The starting design is an antibody Fv set against an acyl carrier protein from a candidate division NC10 bacterium. Every structure here is a model, and every effect on binding is predicted from those models rather than measured.

Target: MQAMKEQYSPMADGGTSYETILKDIFARLEPHAKSGRELSESTDLNRDLNLDSLAVMELMFELEDRFNISVPMNLLPEVSTIGDLAKLVQRIEARRR

Starting design: VH: EVQLVESGGSVVQPGRALRLSCAASGIDFSSSTMYWVRQAPGKGLEWLGYINGDSSYIYYADSVKGRFTISRDNSKNTLYLQMNSLRIEDTAVYYCAKYILSDDDDDLVKLVWGQGTTVTVSS VL: QSVLTQPRSVSGSPGQSVTISCTGTSSAIGGRSYVSWYQQHPGKAPKFMIYDDSNRRSGVPDRFSGSKSGNTASLIISGLQAEDEADYYCSSLNSNNNPVFGGGTQLTVL

Computed backbone of the complex, before any changes:
């Protein structure tokens, strides 16, 4: 368990934990891991899973709906790995609109 | 405080090469996607491309693809633009830029620009 | 590749409203495309004003608003002031999710 997650108490007014977000993303991306590779936070969306730009955008929209957030599309190029995506989602959700 | 400082602009002849640098401070550079933008005199803005933190993704606009190379040295917190086969129409002010997800309640996303460095291509 | 079309210039008197349009193909604007707006005063770097069609950044006056309908995004400036005289650029993602700028619009305040 990562030190940052240990410091972030799952209190009633807290955001969704990184691990919960990561697990949700793993479940959504499991069909793309058909080559027998295990997904990890270091898994690259394009290089390892062959997701093109449209697929990444559609995944982002699914996460927007799931976590009730709006992701600034200017930040899409920040997302390379599953971990990058989970961190982005957590940071935006913690800000709450 | 995030700061971006471009350097390396000069006057060069067509067909020559030039390398621009962008020194970054106040960010976690190795995990940052960095952009190059230019603006020709009296003209509009043009996105040239970007490079992600570990250099695994690099985008180039069609106008510069094959002639320009974006690279970075994360140990020096420095972004580079290698410009080869320069043309008169490459004359512009060149900026590096970074979108930042704000951690405070002010803005969700911010854009930091450098001051720009001027490249003049003339015969 | 998408092209974002803006009028070359618009003008208005102080206190009036002006609209700056940004028109593209459905892959550049419309649908799931998201538009951002930038303001540039002479000799200055562009200022990031609006993202995701209509979200004003902090410090941007309420008289600036963004909207999108069909393949056209709009920057609306109400209560026009002299300091609003500047160049304005829209930007969106092309079909490969890479950024492009519109040609820019010069706003003159008469």
């Amino acid at each position: 368990m990562q030190a940052m997650k240990e410091q972030y108490s799952p209190m009633a007014d807290g955001g969704t934990s990184y691990e919960t977000i990561l697990k949700d993303i793993f479940a959504r991306l499991e069909p793309h891991a058909k080559s027998g590779r295990e997904l990890s936070e270091s898994t690259d969306l394009n290089r390892d899973l062959n997701l093109d730009s449209l697929a990444v955008m559609e995944l982002m929209f699914e996460l927007e709906d799931r976590f009730n957030i709006s992701v600034p599309m200017n930040l899409l190029p920040e997302v390379s790995t599953i971990g990058d995506l989970a961190k982005l989602v957590q940071r935006i959700e913690a800000r709450r609109r | 405080e995030v700061q971006l400082v471009e350097s390396g602009g000069s006057v060069v002849q067509p067909g020559r090469a030039l390398r621009l640098s962008c020194a970054a401070s106040g960010i976690d550079f190795s995990s940052s996607t960095m952009y190059w933008v230019r603006q020709a005199p009296g003209k509009g803005l043009e996105w040239l491309g970007y490079i992600n933190g570990d250099s695994s993704y690099i985008y180039y606009a069609d106008s510069v693809k094959g002639r320009f190379t974006i690279s970075r040295d994360n140990s020096k917190n420095t972004l580079y633009l290698q410009m080869n086969s320069l043309r008169i129409e490459d004359t512009a002010v060149y900026y590096c830029a970074k979108y930042i997800l704000s951690d405070d309640d002010d803005d969700l996303v911010k854009l930091v620009w450098g001051q720009g460095t001027t490249v003049t291509v003339s015969s | 590749q998408s092209v974002l079309t803006q009028p070359r210039s618009v003008s208005g008197s102080p206190g009036q409203s002006v609209t700056i349009s940004c028109t593209g193909t459905s892959s550049a604007i419309g649908g799931r495309s998201y538009v951002s707006w930038y303001q540039q005063h002479p000799g200055k770097a562009p200022k990031f004003m609006i993202y995701d069609d209509s979200n004003r950044r902090s410090g941007v006056p309420d008289r600036f608003s963004g909207s999108k309908s069909g393949n056209t995004a709009s920057l609306i400036i109400s209560g026009l002031q002299a300091e609003d005289e500047a160049d304005y650029y829209c930007s969106s993602l092309n079909s490969n999710n890479n950024p492009v700028f519109g040609g820019g619009t010069q706003l003159t305040v008469l």

Numbering runs sequentially along each chain. Binder residues are marked HC (heavy chain) or LC (light chain), and unmarked residues are the target's.

HC CDR-H3 lies along Pro72, Asn74, Leu75, Arg91, Ile92 and Arg95, with salt bridges from HC Lys98 to Glu78 and HC Asp103 to Arg91. HC Thr33, Tyr35 and Tyr50 surround the target's Pro77, while the LC covers Ser53, Phe61, Pro72 and Met73. Each mutant is built on and compared with the reference, the best design so far.

Is it true that HC L101I/LC R32L would leave binding unaffected?

Prediction: No, it drops sharply. HC Leu101 rests against Leu75, Arg91 and Ile92, and LC Arg32 against Phe61. The mutant cannot be placed reliably. Isoleucine's branch near the backbone may fit poorly, but either swap could be responsible.

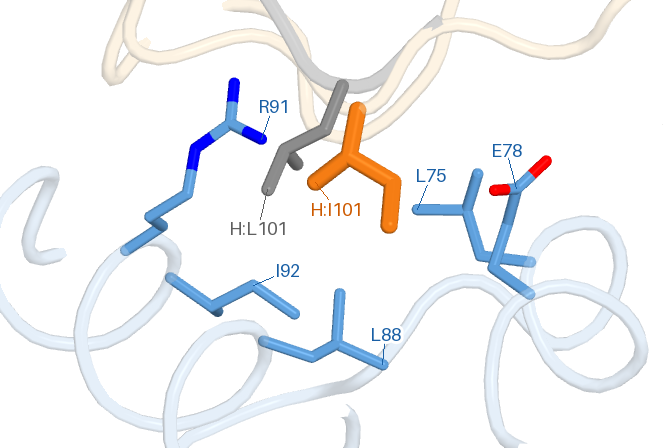
HC L101I overlaid on the reference pose near Leu75, Arg91 and Ile92, with the old side chain gray, the new one orange and target residues blue. Dashes in these pictures mark polar contacts in a single prediction; the description keeps to bonds found in a majority of the models.

If HC Y35S/Y99F were built, would it outbind the reference?

Prediction: Probably not; it falls far short. HC Tyr35 contacts Pro77, while HC Tyr99 leans on Asn74 and hydrogen-bonds to it. The swaps remove a ring and a hydroxyl respectively, and either loss might explain why no dependable pose emerges.

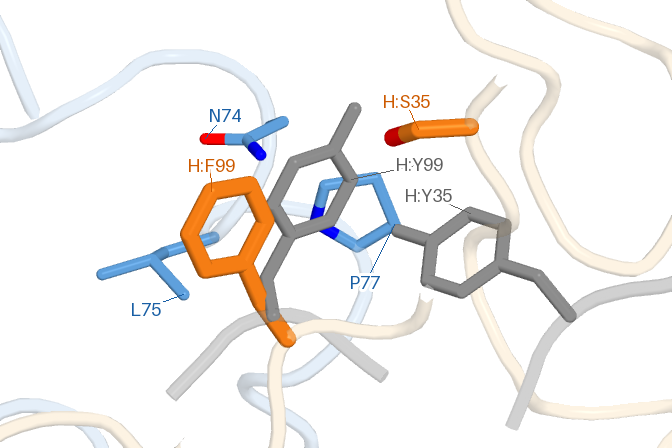
HC Y35S/Y99F beside Asn74, Leu75 and Pro77.

Suppose LC N96Y/N97S were introduced. What would happen to binding?

Prediction: It probably weakens greatly. In CDR-L3, LC Asn96 grazes Ser53 and LC Asn97 sits against it. The mutant's placement is uncertain, and these modest contacts do not explain so large a loss.

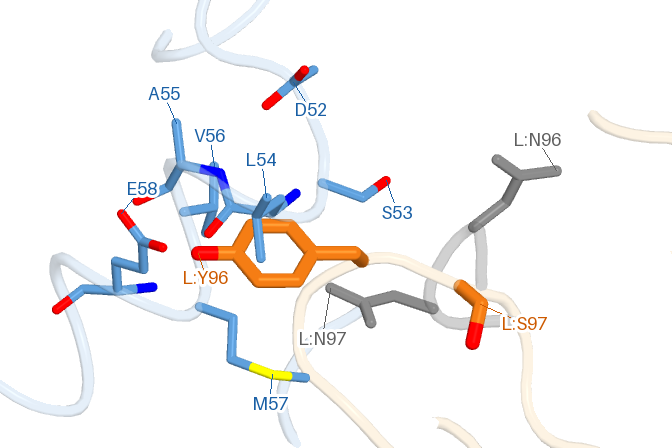
LC N96Y/N97S overlaid on the reference pose near Ser53, Leu54 and Met57.

Does LC R32L/N96G sacrifice binding strength?

Prediction: Yes, heavily, and no trustworthy pose remains. Leucine lacks the reach and charge of LC Arg32, which lies against Phe61, and glycine may loosen the loop by Ser53. Both mutants carrying LC R32L fare badly, though neither tests it alone.

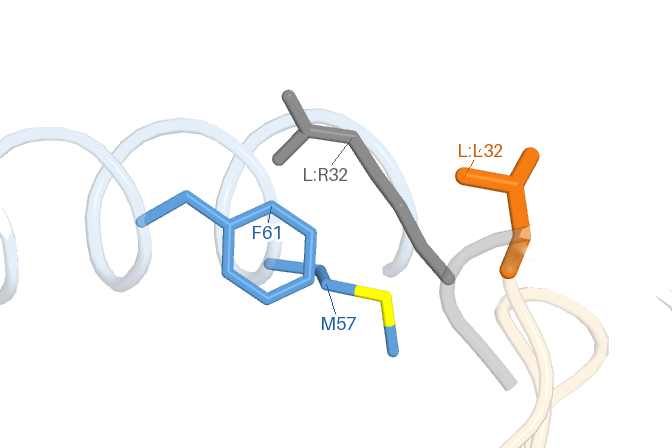
LC R32L overlaid on the reference pose near Met57 and Phe61.

Would HC S32H/Y35M leave binding unchanged?

Prediction: No, it falls steeply, leaving the pose unresolved. HC Ser32 only brushes Glu78, and histidine adds bulk there. Methionine keeps HC position 35 hydrophobic but may be a poor substitute for a flat ring against Pro77.

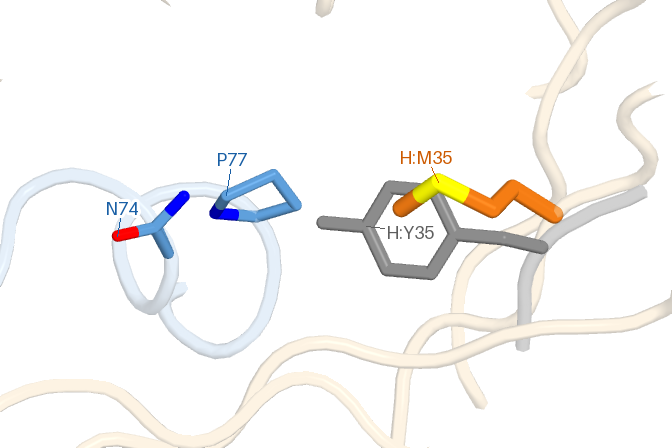
HC Y35M overlaid on the reference pose near Asn74 and Pro77.

Assuming HC Y50L/D107Q were made, would it beat the reference?

Prediction: Probably not; it trails far behind, with no reliable placement. Leucine removes the HC Tyr50 ring from Pro77, and aromatic faces generally suit proline. HC Asp107 bonds to Arg95 through its backbone, which glutamine retains, though the negative charge is gone.

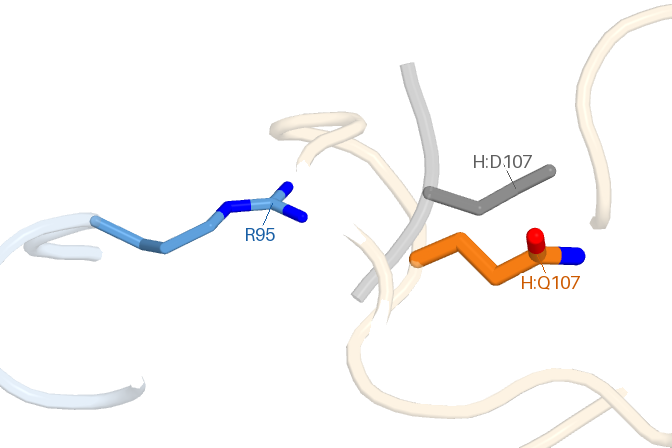
HC D107Q overlaid on the reference pose near Arg95.

What would happen to binding with HC D107N/LC S36L?

Prediction: It probably becomes much weaker, and the pose is uncertain. Asparagine keeps the shape of HC Asp107 but again removes its charge near Arg95. LC Ser36 just reaches Asn74, where leucine might crowd a polar neighbour.

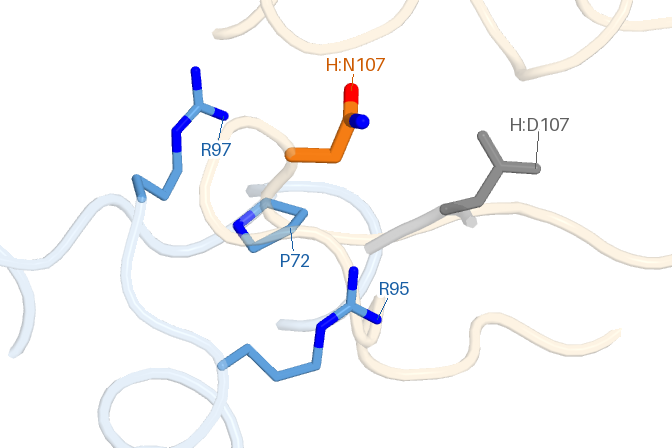
HC D107N overlaid on the reference pose near Pro72, Arg95 and Arg97.

Does HC V109A/LC N97L cost binding strength?

Prediction: Yes, a great deal. HC Val109 nestles against Pro72 and Leu75, where alanine could leave a gap, while leucine replaces the polar LC Asn97 beside Ser53. With no credible pose, the two effects cannot be separated.

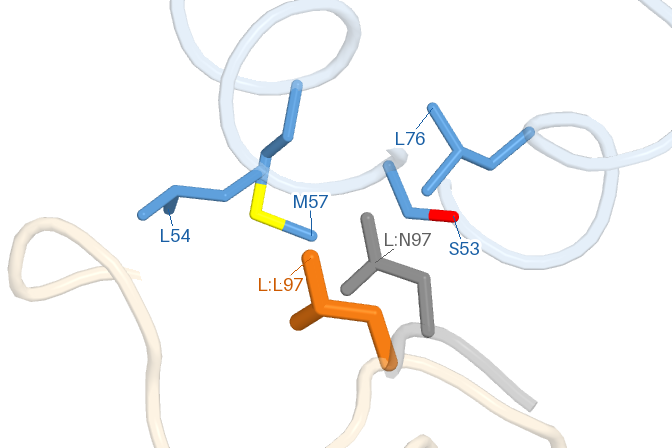
LC N97L among Ser53, Leu54, Met57 and Leu76.

Is it true that LC Y34F/N97L would leave binding unaffected?

Prediction: No, binding rises, and this mutant becomes the reference. LC Phe34 keeps the tyrosine's contacts with Phe61 and Met73. LC Leu97 stays against Ser53 and also reaches Leu76, and LC Asp52 gains contact with Met73. A better hydrophobic match plausibly helps, though the swaps share the credit. Leucine's fit here also casts suspicion on HC V109A in the previous mutant.

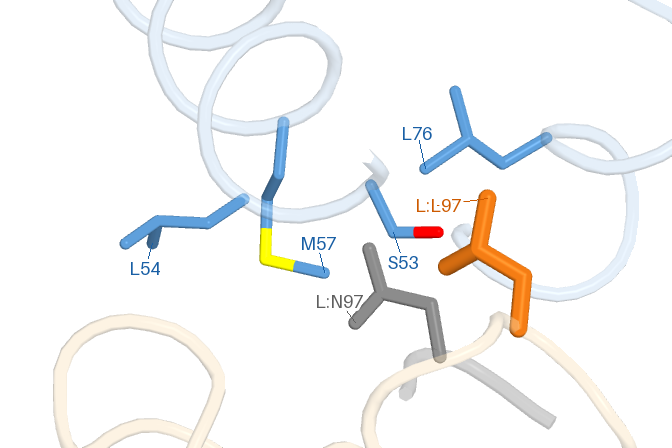
LC N97L with Ser53, Leu54, Met57 and Leu76 around it.

If HC Y99K/LC Y51F were built, would it surpass the new reference?

Prediction: Probably not; it does far worse and finds no convincing pose. Lysine replaces the HC Tyr99 ring at Asn74 with a flexible, charged chain. Framework residue LC Tyr51, which contacts Pro72, loses only its hydroxyl, so the lysine seems the likelier cause.

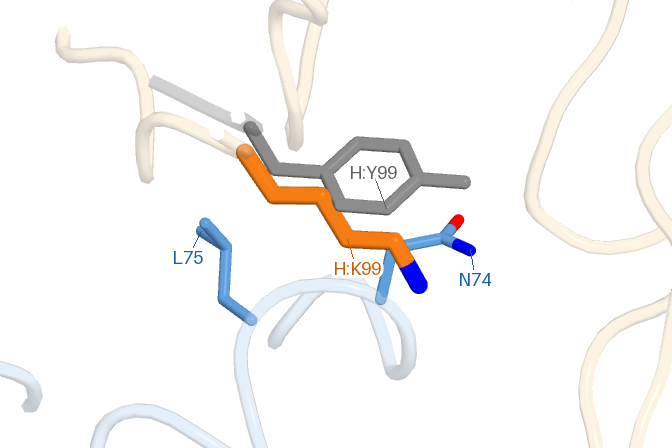
HC Y99K overlaid on the reference pose near Asn74 and Leu75.

Suppose HC D103H/D104N were introduced. How would binding respond?

Prediction: It probably weakens. The HC Asp103 salt bridge to Arg91 gives way to a histidine that only skims Arg91 and Arg95. HC Asp104 has no steady contact in this reference, and asparagine merely brushes Arg95. LC Arg32 gains a salt bridge to Glu64, but LC Leu93 loses Met73 and LC Leu97 loses Leu76. The target's arginines appear to favor acidic partners.

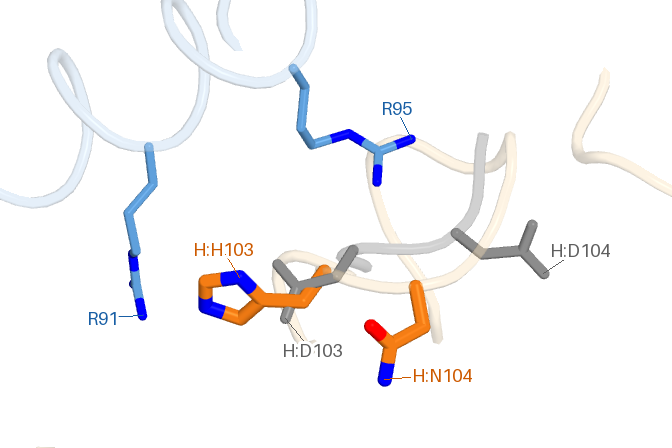
HC D103H/D104N beside Arg91 and Arg95.

Does HC D54S/LC I29V sacrifice binding strength?

Prediction: No, strength is about the same, and the reference stays. LC Val29 trades isoleucine's Met57 contact for Leu54, Glu58 and Phe61. HC Ser54 grazes Asp44 and Arg47, where aspartate had no steady partner. HC Ser56 bonds to Asp44 and LC Arg32 pairs with Glu64, but LC Ser36 loses its hydrogen bond to Asn74, and LC Asp52 and Leu93 lose packing against Met73. Gains and losses seem to cancel.

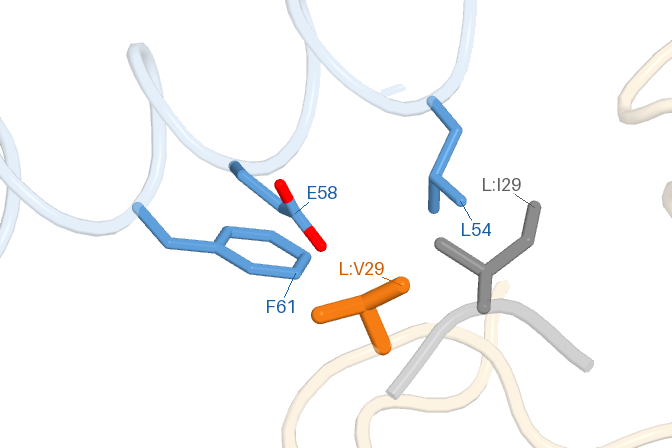
LC I29V near Leu54, Glu58 and Phe61, with the reference overlaid on the mutant's pose.

Would binding be indifferent to HC Y35R/LC I29F?

Prediction: No, it drops. HC Tyr35 now only lightly touches Asn74 and Pro77, and arginine instead hydrogen-bonds to the Asn74 backbone. LC Phe29 keeps the Met57 contact, while LC Leu97 moves from Leu76 to Leu54. The new bond may not repay the cost of confining a charge or the shifted packing.

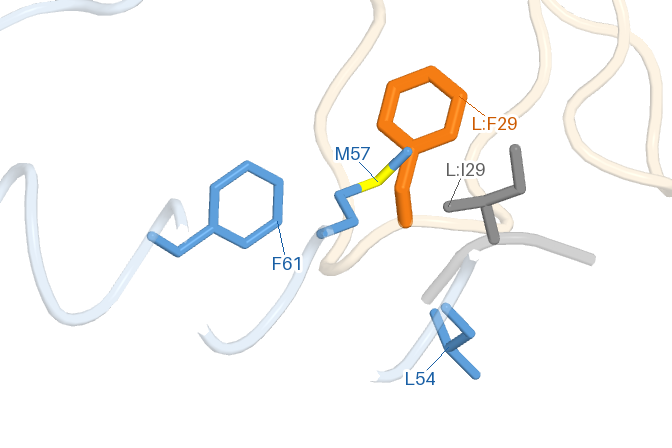
LC I29F near Leu54, Met57 and Phe61.

Assuming HC Y57T/LC S95V were made, would it beat the reference?

Prediction: Most likely, yes, and it takes over as the reference. HC position 57 has no steady target contact before or after, and LC Val95 keeps serine's backbone hydrogen bond to Ser53. These contacts do not explain the gain. Valine might steady the loop or suit nearby Leu54 and Met57.

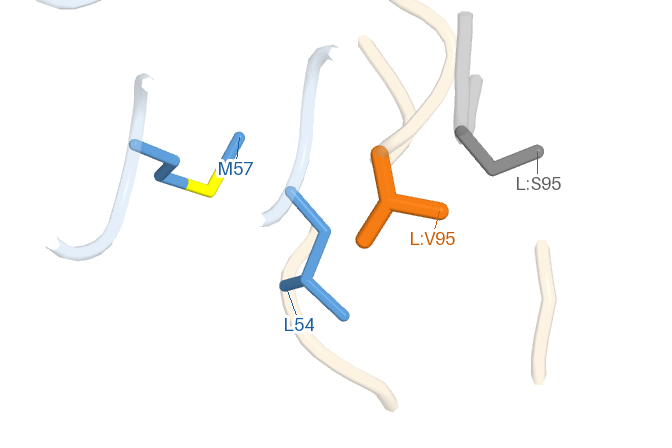
LC S95V near Leu54 and Met57.

Suppose HC S32D/LC L97I were introduced. What would happen to binding?

Prediction: It probably weakens. LC Ile97 keeps leucine's contacts with Ser53, Leu76 and Pro77. HC Asp32, however, puts a negative charge close to Glu78, which serine only brushed. Glu78 loses both its salt bridge with HC Lys98 and its packing with HC Thr33, so repulsion is the likely cause.

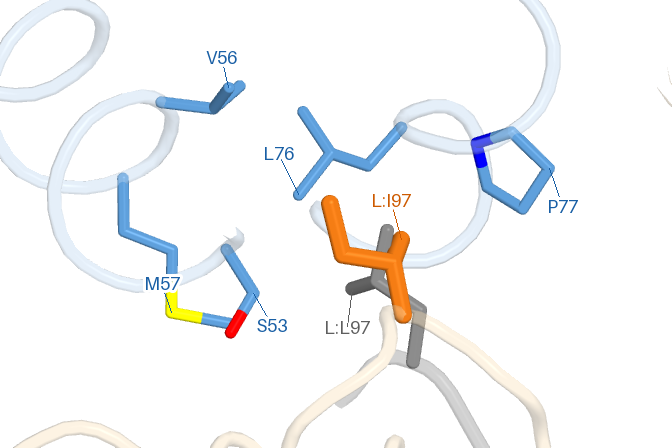
LC L97I among Ser53, Met57, Leu76 and Pro77.

Does HC Y99D/S102A give up binding strength?

Prediction: Yes, severely, and the mutant cannot be docked with confidence. HC Ser102 bonds to Arg95 through its backbone, which alanine could also do. Aspartate strips the HC Tyr99 ring from Asn74 and brings a charge near Glu78, making it the stronger suspect.

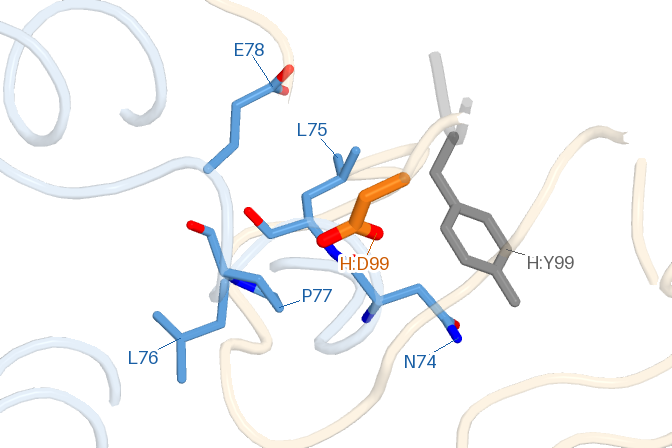
HC Y99D overlaid on the reference pose near Asn74, Pro77 and Glu78.

Is it true that HC S32A/LC V95S would leave binding unaffected?

Prediction: No, it drops sharply. The pose shifts, and neither new residue holds a steady contact, ending the light touch on Glu78 and the backbone bond to Ser53. LC Ile29 gains Met57, but HC Thr33 loses its backbone bond to Glu78, LC Asp52 its packing against Met73, and LC Leu97 its contact with Pro77. This fits a useful role for LC Val95, although HC S32A may contribute.

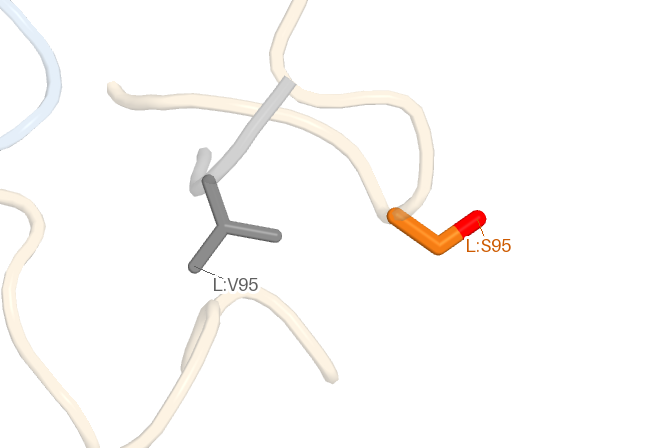
LC V95S with the reference overlaid on the mutant's pose, and no target residue close enough to draw.

The best design overall carries HC Y57T and LC Y34F/S95V/N97L. It is predicted to bind far better than the starting design, with a confidently modelled interface.

Final design: VH: EVQLVESGGSVVQPGRALRLSCAASGIDFSSSTMYWVRQAPGKGLEWLGYINGDSSTIYYADSVKGRFTISRDNSKNTLYLQMNSLRIEDTAVYYCAKYILSDDDDDLVKLVWGQGTTVTVSS VL: QSVLTQPRSVSGSPGQSVTISCTGTSSAIGGRSFVSWYQQHPGKAPKFMIYDDSNRRSGVPDRFSGSKSGNTASLIISGLQAEDEADYYCSSLNVNLNPVFGGGTQLTVL

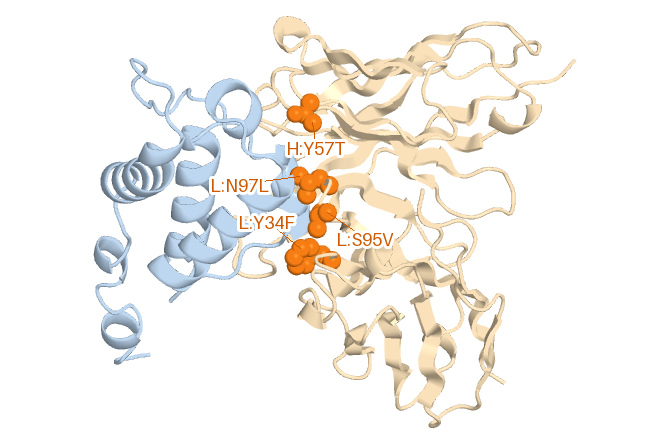
The final complex, with the target pale blue, the binder pale orange and side chains changed from the start as orange spheres.

What does this target want from a binder?

The predictions favor hydrophobic side chains on the LC side: phenylalanine at LC 34 against Met57, Phe61 and Met73, leucine at LC 97 against Ser53, Leu76 and Pro77, and valine at LC 95. They favor keeping HC Leu101, Leu108 and Val109 over the patch formed by Pro72, Leu75 and Ile92, along with HC Tyr50 at Pro77 and HC Tyr99 at Asn74.

Around this core, the models favor complementary charges, with HC Lys98 facing Glu78 and HC Asp103 facing Arg91. Hydrogen bonds complete the fit, from HC Thr33 to Pro77 and Glu78, HC Asn52 to Ser80, and the CDR-H3 backbone to Arg95.

They argue against placing an acid beside Glu78, neutralizing the CDR-H3 aspartates, shrinking HC Val109, or replacing HC Tyr35, HC Tyr99 or LC Arg32. Because every mutant pairs two swaps, each single-position preference remains an inference.